Biochemist: The target is a DUF4252 domain-containing protein from Rikenellaceae, possibly a single domain of it.

Target sequence: MKMKVIAMLAAFALTASAVQAQELPRKVQNVEVLDLDGKPAKLPYFGEKNLMIFYVDPDRHKQNEDFTIELEQNHRAESDNIHGFGVMNLKDAPMVPNGMARNMAKKRTAKNGATVLADQNRILSTAWALGDCNNQFVLMIVSKEGELVFLRKGELSDADKEAFYETIEKYK

Starting nanobody, numbered sequentially: QVQLQESGGGLVQAGGSLRLSCAVSGIKVNSRDMYWYRQAPGKQRELVAIIIGDDITDYADSAKGRFTISRDNTKNTVYLQMDNLKPEDTAVYYCNAGARKKHYWGQGTQVTVSS

Co-folded model of the target and the binder:
């Protein structure tokens, strides 16, 4: 009697974990956002390379700075098959006018050569069903087949970082 | 405890200059985006200047060419140098620090520009 109940609770816990896994991978489509001059731009190399995407509320651009510095230094996510870039979530960052946010990003990327786009209307989060990205640093991997295969929002734990490295390794 | 304290405001004639200071405790000014805002009577608060990492700056159109934001990491202080002041610059000026979970505000310093 009690062993059947314990087994049912364990099965329920495993079922909850399986439901969480079923949200990824999932197919996503390219989107059109803005470049830093405010002109229409699609996500670069979508469908051609595996993508490492940082979708970041500018109010949280420093949230995982230790991790982004680590990535630049250890080269563990670098491959001819991977393209990394940022997208600013400007709709959820009301402290700074959109034009100023793009200008600051232009000045920053001129120093380090990074690619950054601007999403002023939640286009990316809506199209990819990312949910609420307000005040979030969002880390994603999209395969060259157009599948969202990794999604983490907010401050990355050590386990999140290790899961990212395990996942990105498969797409080198 | 994060605290921001503005100083350096006052009464100045048009064409004059003022330097505002924002003394910061509880966080490092070089670890945060730092902002100057102002609010004139009956108007909404507006962003005047921002400084981020590597001393990258930008300004509202009304301030470009006349105002300069800077910081001194040794004194943990942010400055707003205001030159060629105009009566329309009359406002309470606020320092703001961006932090991971919230923005911190100072109490403000009054700048009054007489014609």
């Amino acid at each position: 009697m009690k062993m059947k109940v314990i087994a049912m609770l364990a099965a329920f816990a495993l079922t909850a974990s399986a439901v969480q896994a079923q949200e990824l991978p999932r197919k996503v489509q390219n989107v059109e956002v803005l470049d830093l001059d405010g002109k229409p731009a699609k996500l670069p190399y979508f469908g051609e390379k595996n993508l490492m995407i940082f979708y970041v509320d500018p109010d949280r651009h420093k949230q995982n700075e230790d991790f982004t510095i680590e990535l630049e230094q250890n080269h563990r996510a670098e491959s001819d098959n991977i393209h990394g870039f940022g997208v600013m979530n400007l709709k959820d960052a009301p402290m700074v006018p959109n034009g100023m946010a793009r200008n600051m990003a232009k000045k920053r990327t001129a120093k380090n050569g990074a690619t950054v786009l601007a999403d002023q209307n939640r286009i990316l989060s809506t199209a990819w069903a990312l949910g609420d990205c307000n005040n979030q640093f969002v880390l994603m991997i999209v395969s060259k087949e157009g599948e969202l295969v990794f999604l983490r929002k907010g401050e990355l734990s050590d386990a999140d970082k290790e899961a990212f490295y395990e996942t990105i390794e498969k797409y080198k | 405890q994060v605290q921001l304290q503005e100083s350096g405001g006052g009464l100045v004639q048009a064409g004059g200059s003022l330097r505002l200071s924002c003394a910061v405790s509880g966080i490092k000014v070089n670890s945060r985006d730092m902002y100057w805002y102002r609010q004139a009577p009956g108007k909404q608060r507006e962003l005047v200047a921002i400084i981020i990492g590597d001393d990258i700056t930008d300004y509202a159109d009304s301030a470009k060419g006349r105002f300069t934001i800077s910081r001194d990491n040794t004194k943990n202080t942010v400055y707003l140098q205001m030159d060629n002041l105009k009566p329309e610059d009359t406002a309470v000026y606020y320092c703001n620090a961006g932090a991971r979970k919230k923005h911190y505000w100072g109490q403000g310093t009054q700048v009054t520009v007489s014609s």

Structural biologist: All the structures and binding outcomes here come from computation, and none is a measurement.

Biochemist: What does D58S+Y59D do in CDR2?

Structural biologist: The binder's Asp58 forms a salt bridge with target Lys107 and rests against Met100 and Met104 of the same helix, while its Tyr59 only grazes Met100. The variant ranks worse, so the starting design remains the template, our running best. The model cannot place it reliably. Losing the salt bridge may matter, but either mutation could be responsible.

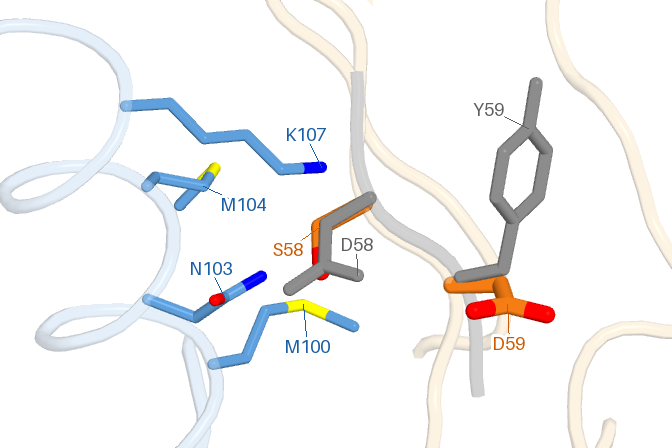
D58S+Y59D near target Met100, Asn103, Met104 and Lys107, with old side chains gray, new ones orange and target residues blue. In every panel, a dashed line is a polar contact in that particular model; the description keeps to bonds found in a majority of the models.

Biochemist: And R100W+H103I, in CDR3?

Structural biologist: The binder's Arg100 pairs with target Glu155, and its His103 lies against target Met95. Predicted affinity holds about level, and the template stays. The tryptophan leans on target Gln63 and makes a backbone hydrogen bond with Asp59, while the isoleucine hardly reaches Met95. Gains and losses may cancel.

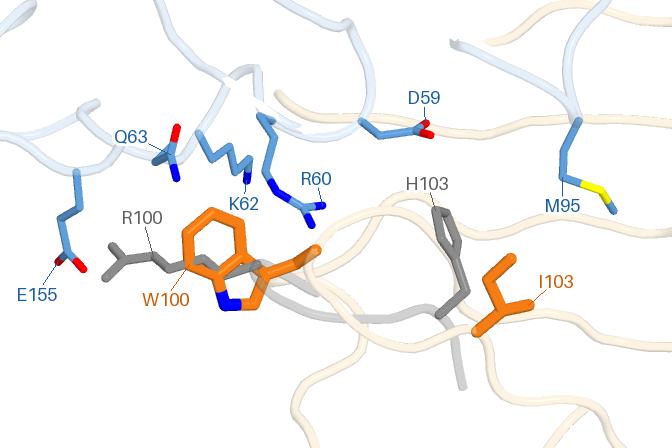
R100W+H103I with target Asp59, Gln63, Met95 and Glu155.

Biochemist: What about D54E+R100F?

Structural biologist: In CDR2, the backbone of binder Asp54 hydrogen-bonds to target Lys111, and Arg100 has its Glu155 bridge. The variant ranks about the same and is not kept. The glutamate finds no stable partner, the phenylalanine skims target Asp59 and Arg60, and the bridge from binder Asp58 to Lys107 disappears. The contacts don't explain why these losses cost so little.

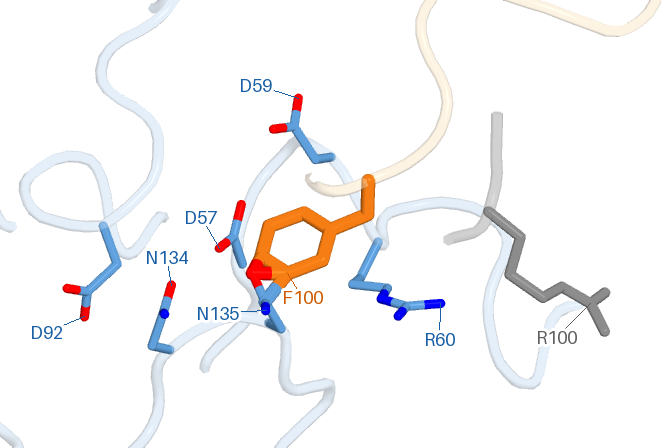
R100F near target Asp59 and Arg60, with the old binder overlaid on the new pose.

Biochemist: How does I52D fare alone?

Structural biologist: The binder's Ile52, in CDR2, sits against Met104 of the target helix. Predicted affinity rises sharply, and this becomes the template. The aspartate keeps that contact and adds a salt bridge to target Arg108, while framework Leu47 of the binder now reaches target Pro97. This face of the helix is rich in basic residues, so a short acid plausibly suits it better than a branched hydrocarbon.

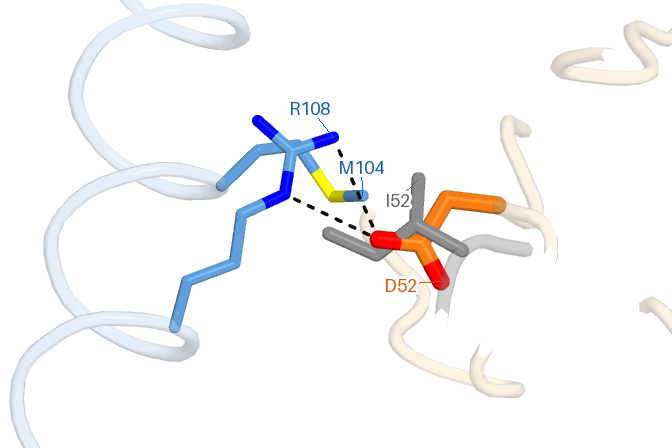
I52D beside target Met104 and Arg108.

Biochemist: From there, what happens with D52Y+D58L?

Structural biologist: The binder's Asp52 touches target Met104 and pairs with Arg108. Its Asp58 pairs with target Lys107, hydrogen-bonds to Asn103 and contacts Met100 and Met104. The calculation strongly disfavors the variant, so we keep the template. No dependable pose emerges. Two acids facing a basic helix are gone, and tyrosine may be too bulky, but these effects cannot be separated.

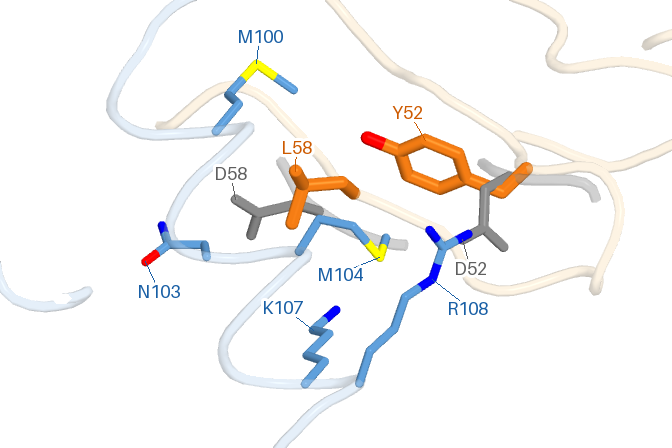
D52Y+D58L with target Met100, Asn103, Met104, Lys107 and Arg108.

Biochemist: And D58F+K101R?

Structural biologist: Binder Asp58 has those same helix contacts, and Lys101 in CDR3 just brushes target Asn135. Computed binding goes down steeply, and both mutations are dropped. The phenylalanine lies on target Met104 and Lys107 but cannot form a salt bridge, and binder Asp52 and Ile56 lose Met104. The new arginine's backbone bonds to target Arg60, and binder Arg100 trades its Asp59 contact for Arg60 and Glu155. The ring may unsettle CDR2, though it is not tested alone.

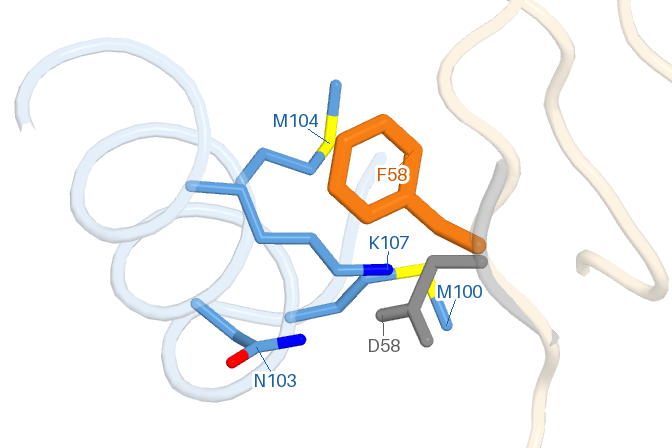
D58F near target Met100, Asn103, Met104 and Lys107, with the old binder overlaid on the new pose.

Biochemist: What does D52A do?

Structural biologist: It removes the binder acid that touches target Met104 and bridges to Arg108. Predicted affinity is essentially unchanged, and the template keeps Asp52. Alanine makes only faint contact with either residue, but binder Asp54 takes over the bridge to Arg108. So the charge need not sit at 52. The earlier gain may reflect shedding isoleucine's bulk, letting a nearby acid reach Arg108, or both.

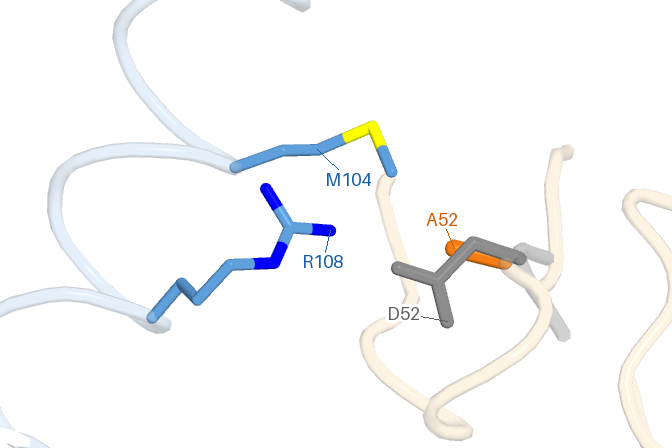
D52A beside target Met104 and Arg108.

Biochemist: Back in CDR3, what about G98L+H103R?

Structural biologist: The binder's Gly98 has no lasting target contact, and its His103 rests on target Met95. This variant is more likely to bind, by the model, and becomes the template. The leucine settles against target Asp59, and the arginine forms a salt bridge with that residue while still covering Met95. Binder Asp33 also gains a hydrogen bond to target His61, and Lys101 meets Arg60, though Arg100 leaves Asp59. Added packing and charge pairing probably help, but neither mutation can take sole credit.

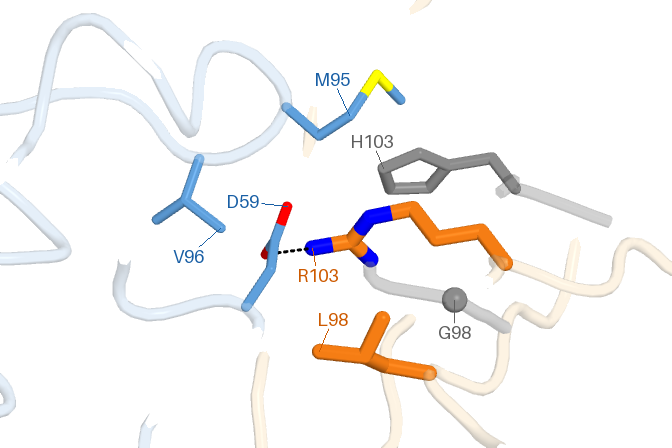
G98L+H103R with target Asp59, Met95 and Val96.

Biochemist: How about S31K+K101G?

Structural biologist: In CDR1, binder Ser31 makes a backbone hydrogen bond to target Lys62. Binder Lys101 makes one to target Arg60 and also lies against it. Computed binding goes up, and both mutations enter the template. Lys31 preserves the backbone bond, Gly101 lightly touches target Asp59, Arg60 and Asn135, and binder Arg100 now supplies a backbone bond to Arg60. Glycine may let the loop settle or relieve repulsion from Arg60, although Lys31 could contribute too.

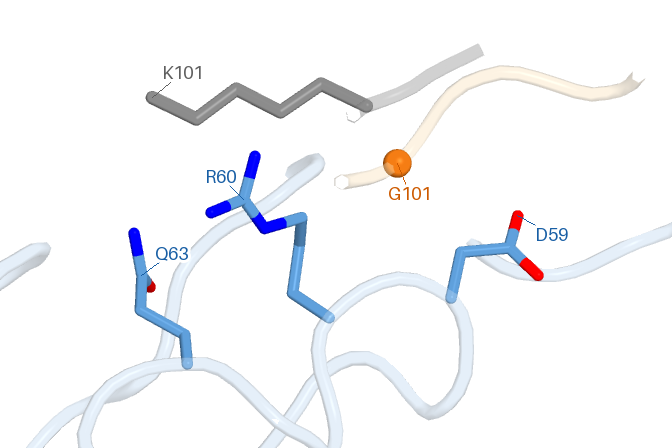
K101G near target Asp59, Arg60 and Gln63.

Biochemist: What comes of Y59H+R100K?

Structural biologist: Binder Tyr59 grazes target Met100, and binder Arg100 has that backbone bond to Arg60. The ranking hardly moves, so the template stands. Histidine is just as peripheral as tyrosine, and the lysine only skims target Asp59 and Arg60. With tryptophan and phenylalanine also appearing in neutral variants, binder position 100 looks permissive.

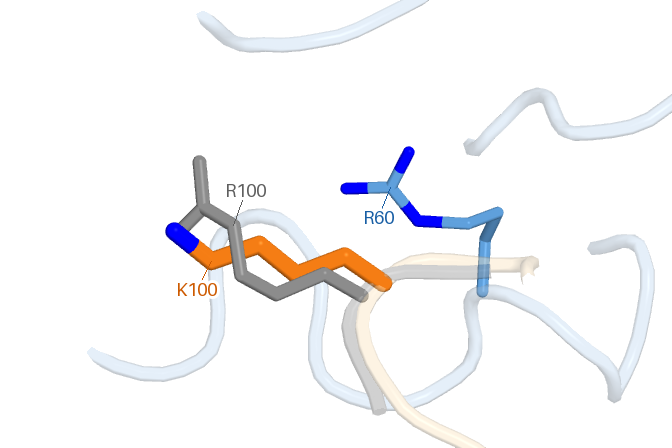
R100K beside target Arg60.

Biochemist: And T57E+G101R?

Structural biologist: Binder Thr57, in CDR2, hydrogen-bonds through its backbone to target Lys107, and Gly101 sits lightly by target Asp59, Arg60 and Asn135. Predicted affinity falls, and neither mutation is kept. The glutamate retains the backbone bond. The arginine presses against target Arg60, putting two positive charges together, and binder Arg100 loses its bond there. Crowding or repulsion is a reasonable suspect, though T57E may share the cost.

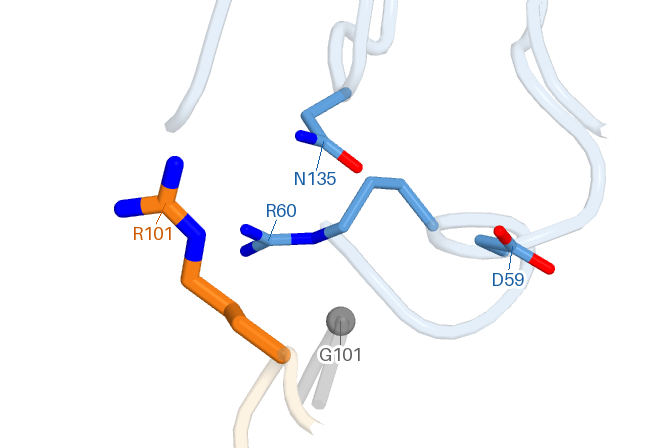
G101R near target Asp59, Arg60 and Asn135.

Biochemist: What happens with D58L+G101E?

Structural biologist: In this template, binder Asp58 touches target Met104 and pairs with Lys107, and Gly101 has the same light contacts. The variant is disfavored by the calculation and set aside. Leucine spreads over target Met100, Asn103, Met104 and Lys107, but the salt bridge goes, binder Ile50 loses Met100, and Asp52 loses Met104. The glutamate lies on target Arg60 and bonds to it through the backbone, without forming a salt bridge. The loss could come from removing the acid at 58, adding bulk at 101, or both.

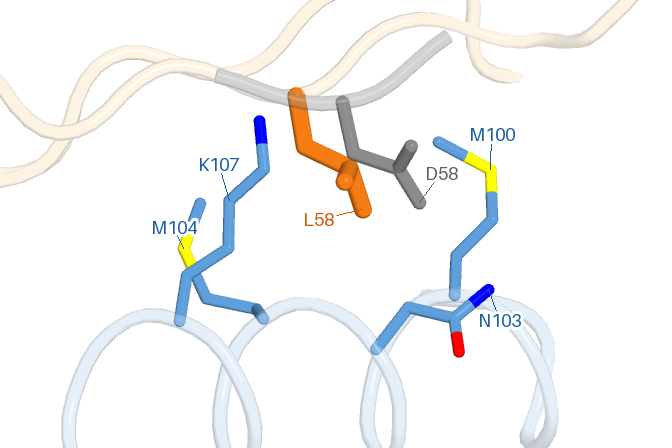
D58L with target Met100, Asn103, Met104 and Lys107.

Biochemist: What about Y59F alone?

Structural biologist: Binder Tyr59 has only its glancing contact with target Met100. Computed binding stays about where it is, as does the template. Phenylalanine makes the same contact, so the hydroxyl appears dispensable.

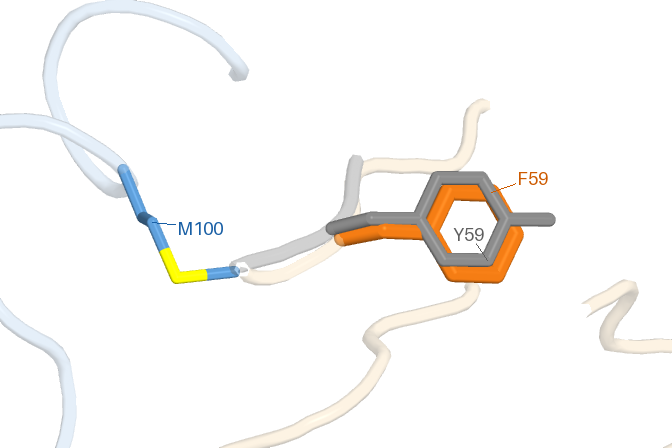
Y59F beside target Met100.

Biochemist: And I50W+L98E?

Structural biologist: In CDR2, binder Ile50 nestles against target Met100 and Met104, while Leu98 in CDR3 covers target Asp59. The variant ranks much worse and is discarded. Tryptophan reaches both methionines and target Val96, but binder Asp52 and Asp58 lose Met104. The glutamate holds no contact, and binder Asp33 abandons target His61 for Arg108. The large ring may displace its neighbors, and an acid at 98 may be repelled by Asp59.

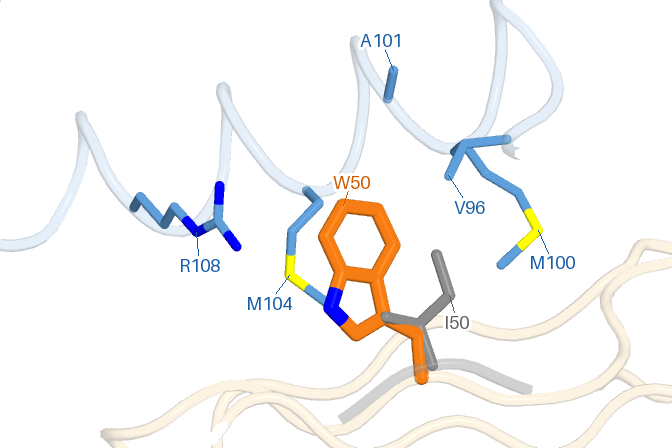
I50W with target Val96, Met100, Met104 and Arg108.

Biochemist: What does D33V do in CDR1?

Structural biologist: Binder Asp33 lies against target His61 and hydrogen-bonds to it. The variant is far less likely to bind, by the model, so the template keeps its aspartate. Valine makes no persistent contact, and binder Arg100 loses its backbone bond to target Arg60. Because this is a single mutation, it suggests that the polar link to His61, which valine's side chain cannot make, anchors the binder on this loop.

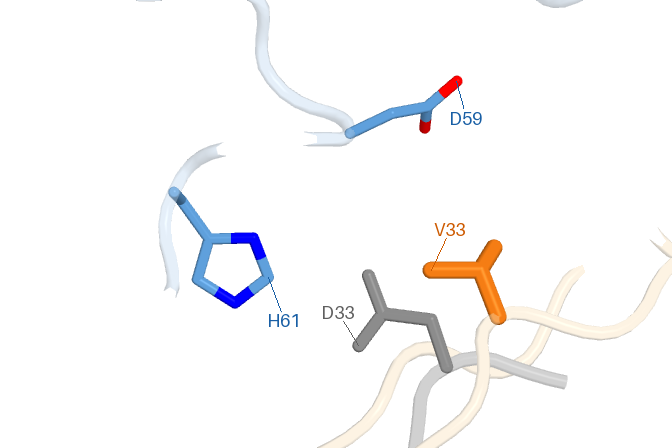
D33V near target Asp59 and His61.

Biochemist: How does Y59A fare?

Structural biologist: It removes the binder ring that brushes target Met100. Predicted affinity shows no real change, and the template stays. Alanine still grazes Met100, so the ring seems to add little.

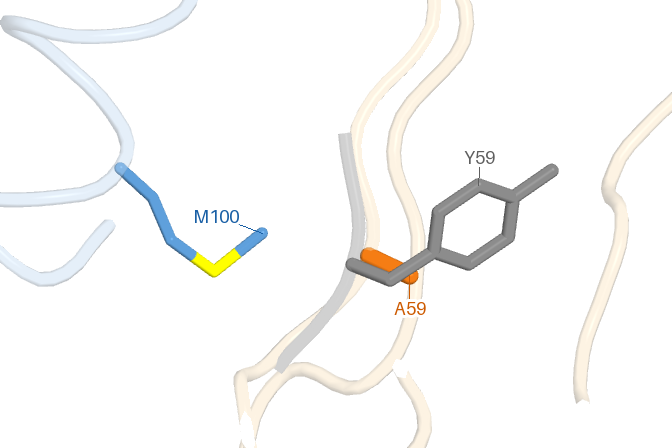
Y59A beside target Met100.

Biochemist: And Y59L?

Structural biologist: This replaces the same binder tyrosine at the edge of target Met100. The calculation has no clear preference, and Tyr59 remains. Leucine touches Met100 just as faintly, consistent with a position at the rim of the interface.

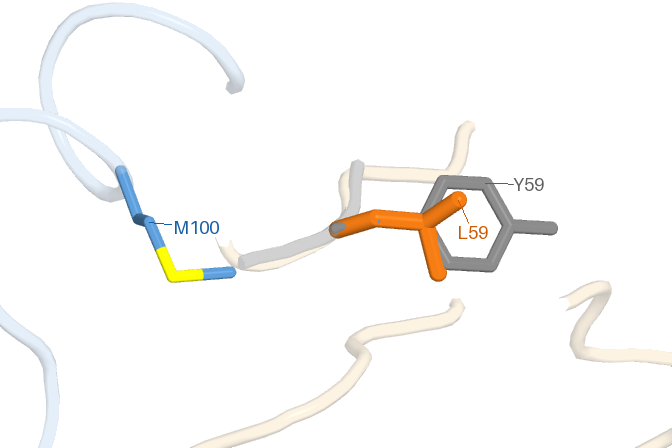
Y59L beside target Met100.

Biochemist: Which design is best overall?

Structural biologist: The template carrying S31K+I52D+G98L+K101G+H103R. It ranks far better than the start, and its interface is predicted with confidence.

Final sequence: QVQLQESGGGLVQAGGSLRLSCAVSGIKVNKRDMYWYRQAPGKQRELVAIIDGDDITDYADSAKGRFTISRDNTKNTVYLQMDNLKPEDTAVYYCNALARGKRYWGQGTQVTVSS

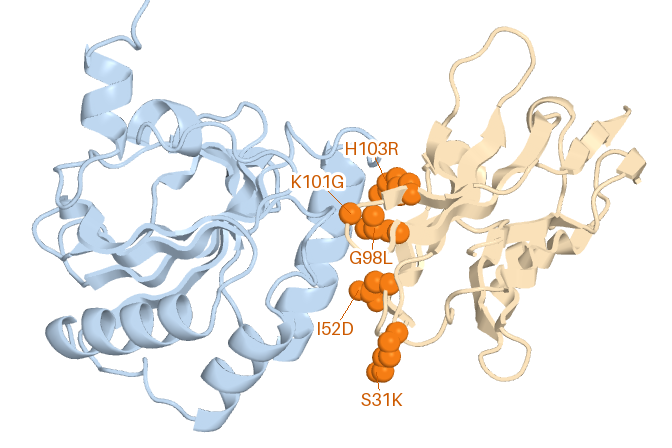
The final complex, with the target pale blue, the binder pale orange and side chains that differ from the start shown as orange spheres.

Biochemist: So what does this target want from a binder?

Structural biologist: On the helix, the predictions favor modest hydrophobic side chains over the methionines and acids facing the basic residues. Binder Ile50 and Ile56 cover target Met104, Asp58 pairs with Lys107, and Asp52 pairs with Arg108, though alanine serves about as well at 52 when Asp54 can step in. Framework Tyr37, Leu47 and Trp105 of the binder hold the stretch from target Met95 to Met100.

On the loop from target Asp59 to Lys62, they favor binder Asp33 for its hydrogen bond to His61, and Leu98 with Arg103 around Asp59. Glycine at binder position 101 is favored together with Lys31. Binder positions 59 and 100 tolerate varied side chains, with no predicted gain.

The clearest things to avoid are valine in place of Asp33 and a return to isoleucine at 52. The predictions also argue against replacing Asp58, large rings at 50 or 52, an acid at 98 and long charged side chains at 101, although each of those warnings rests on paired mutations.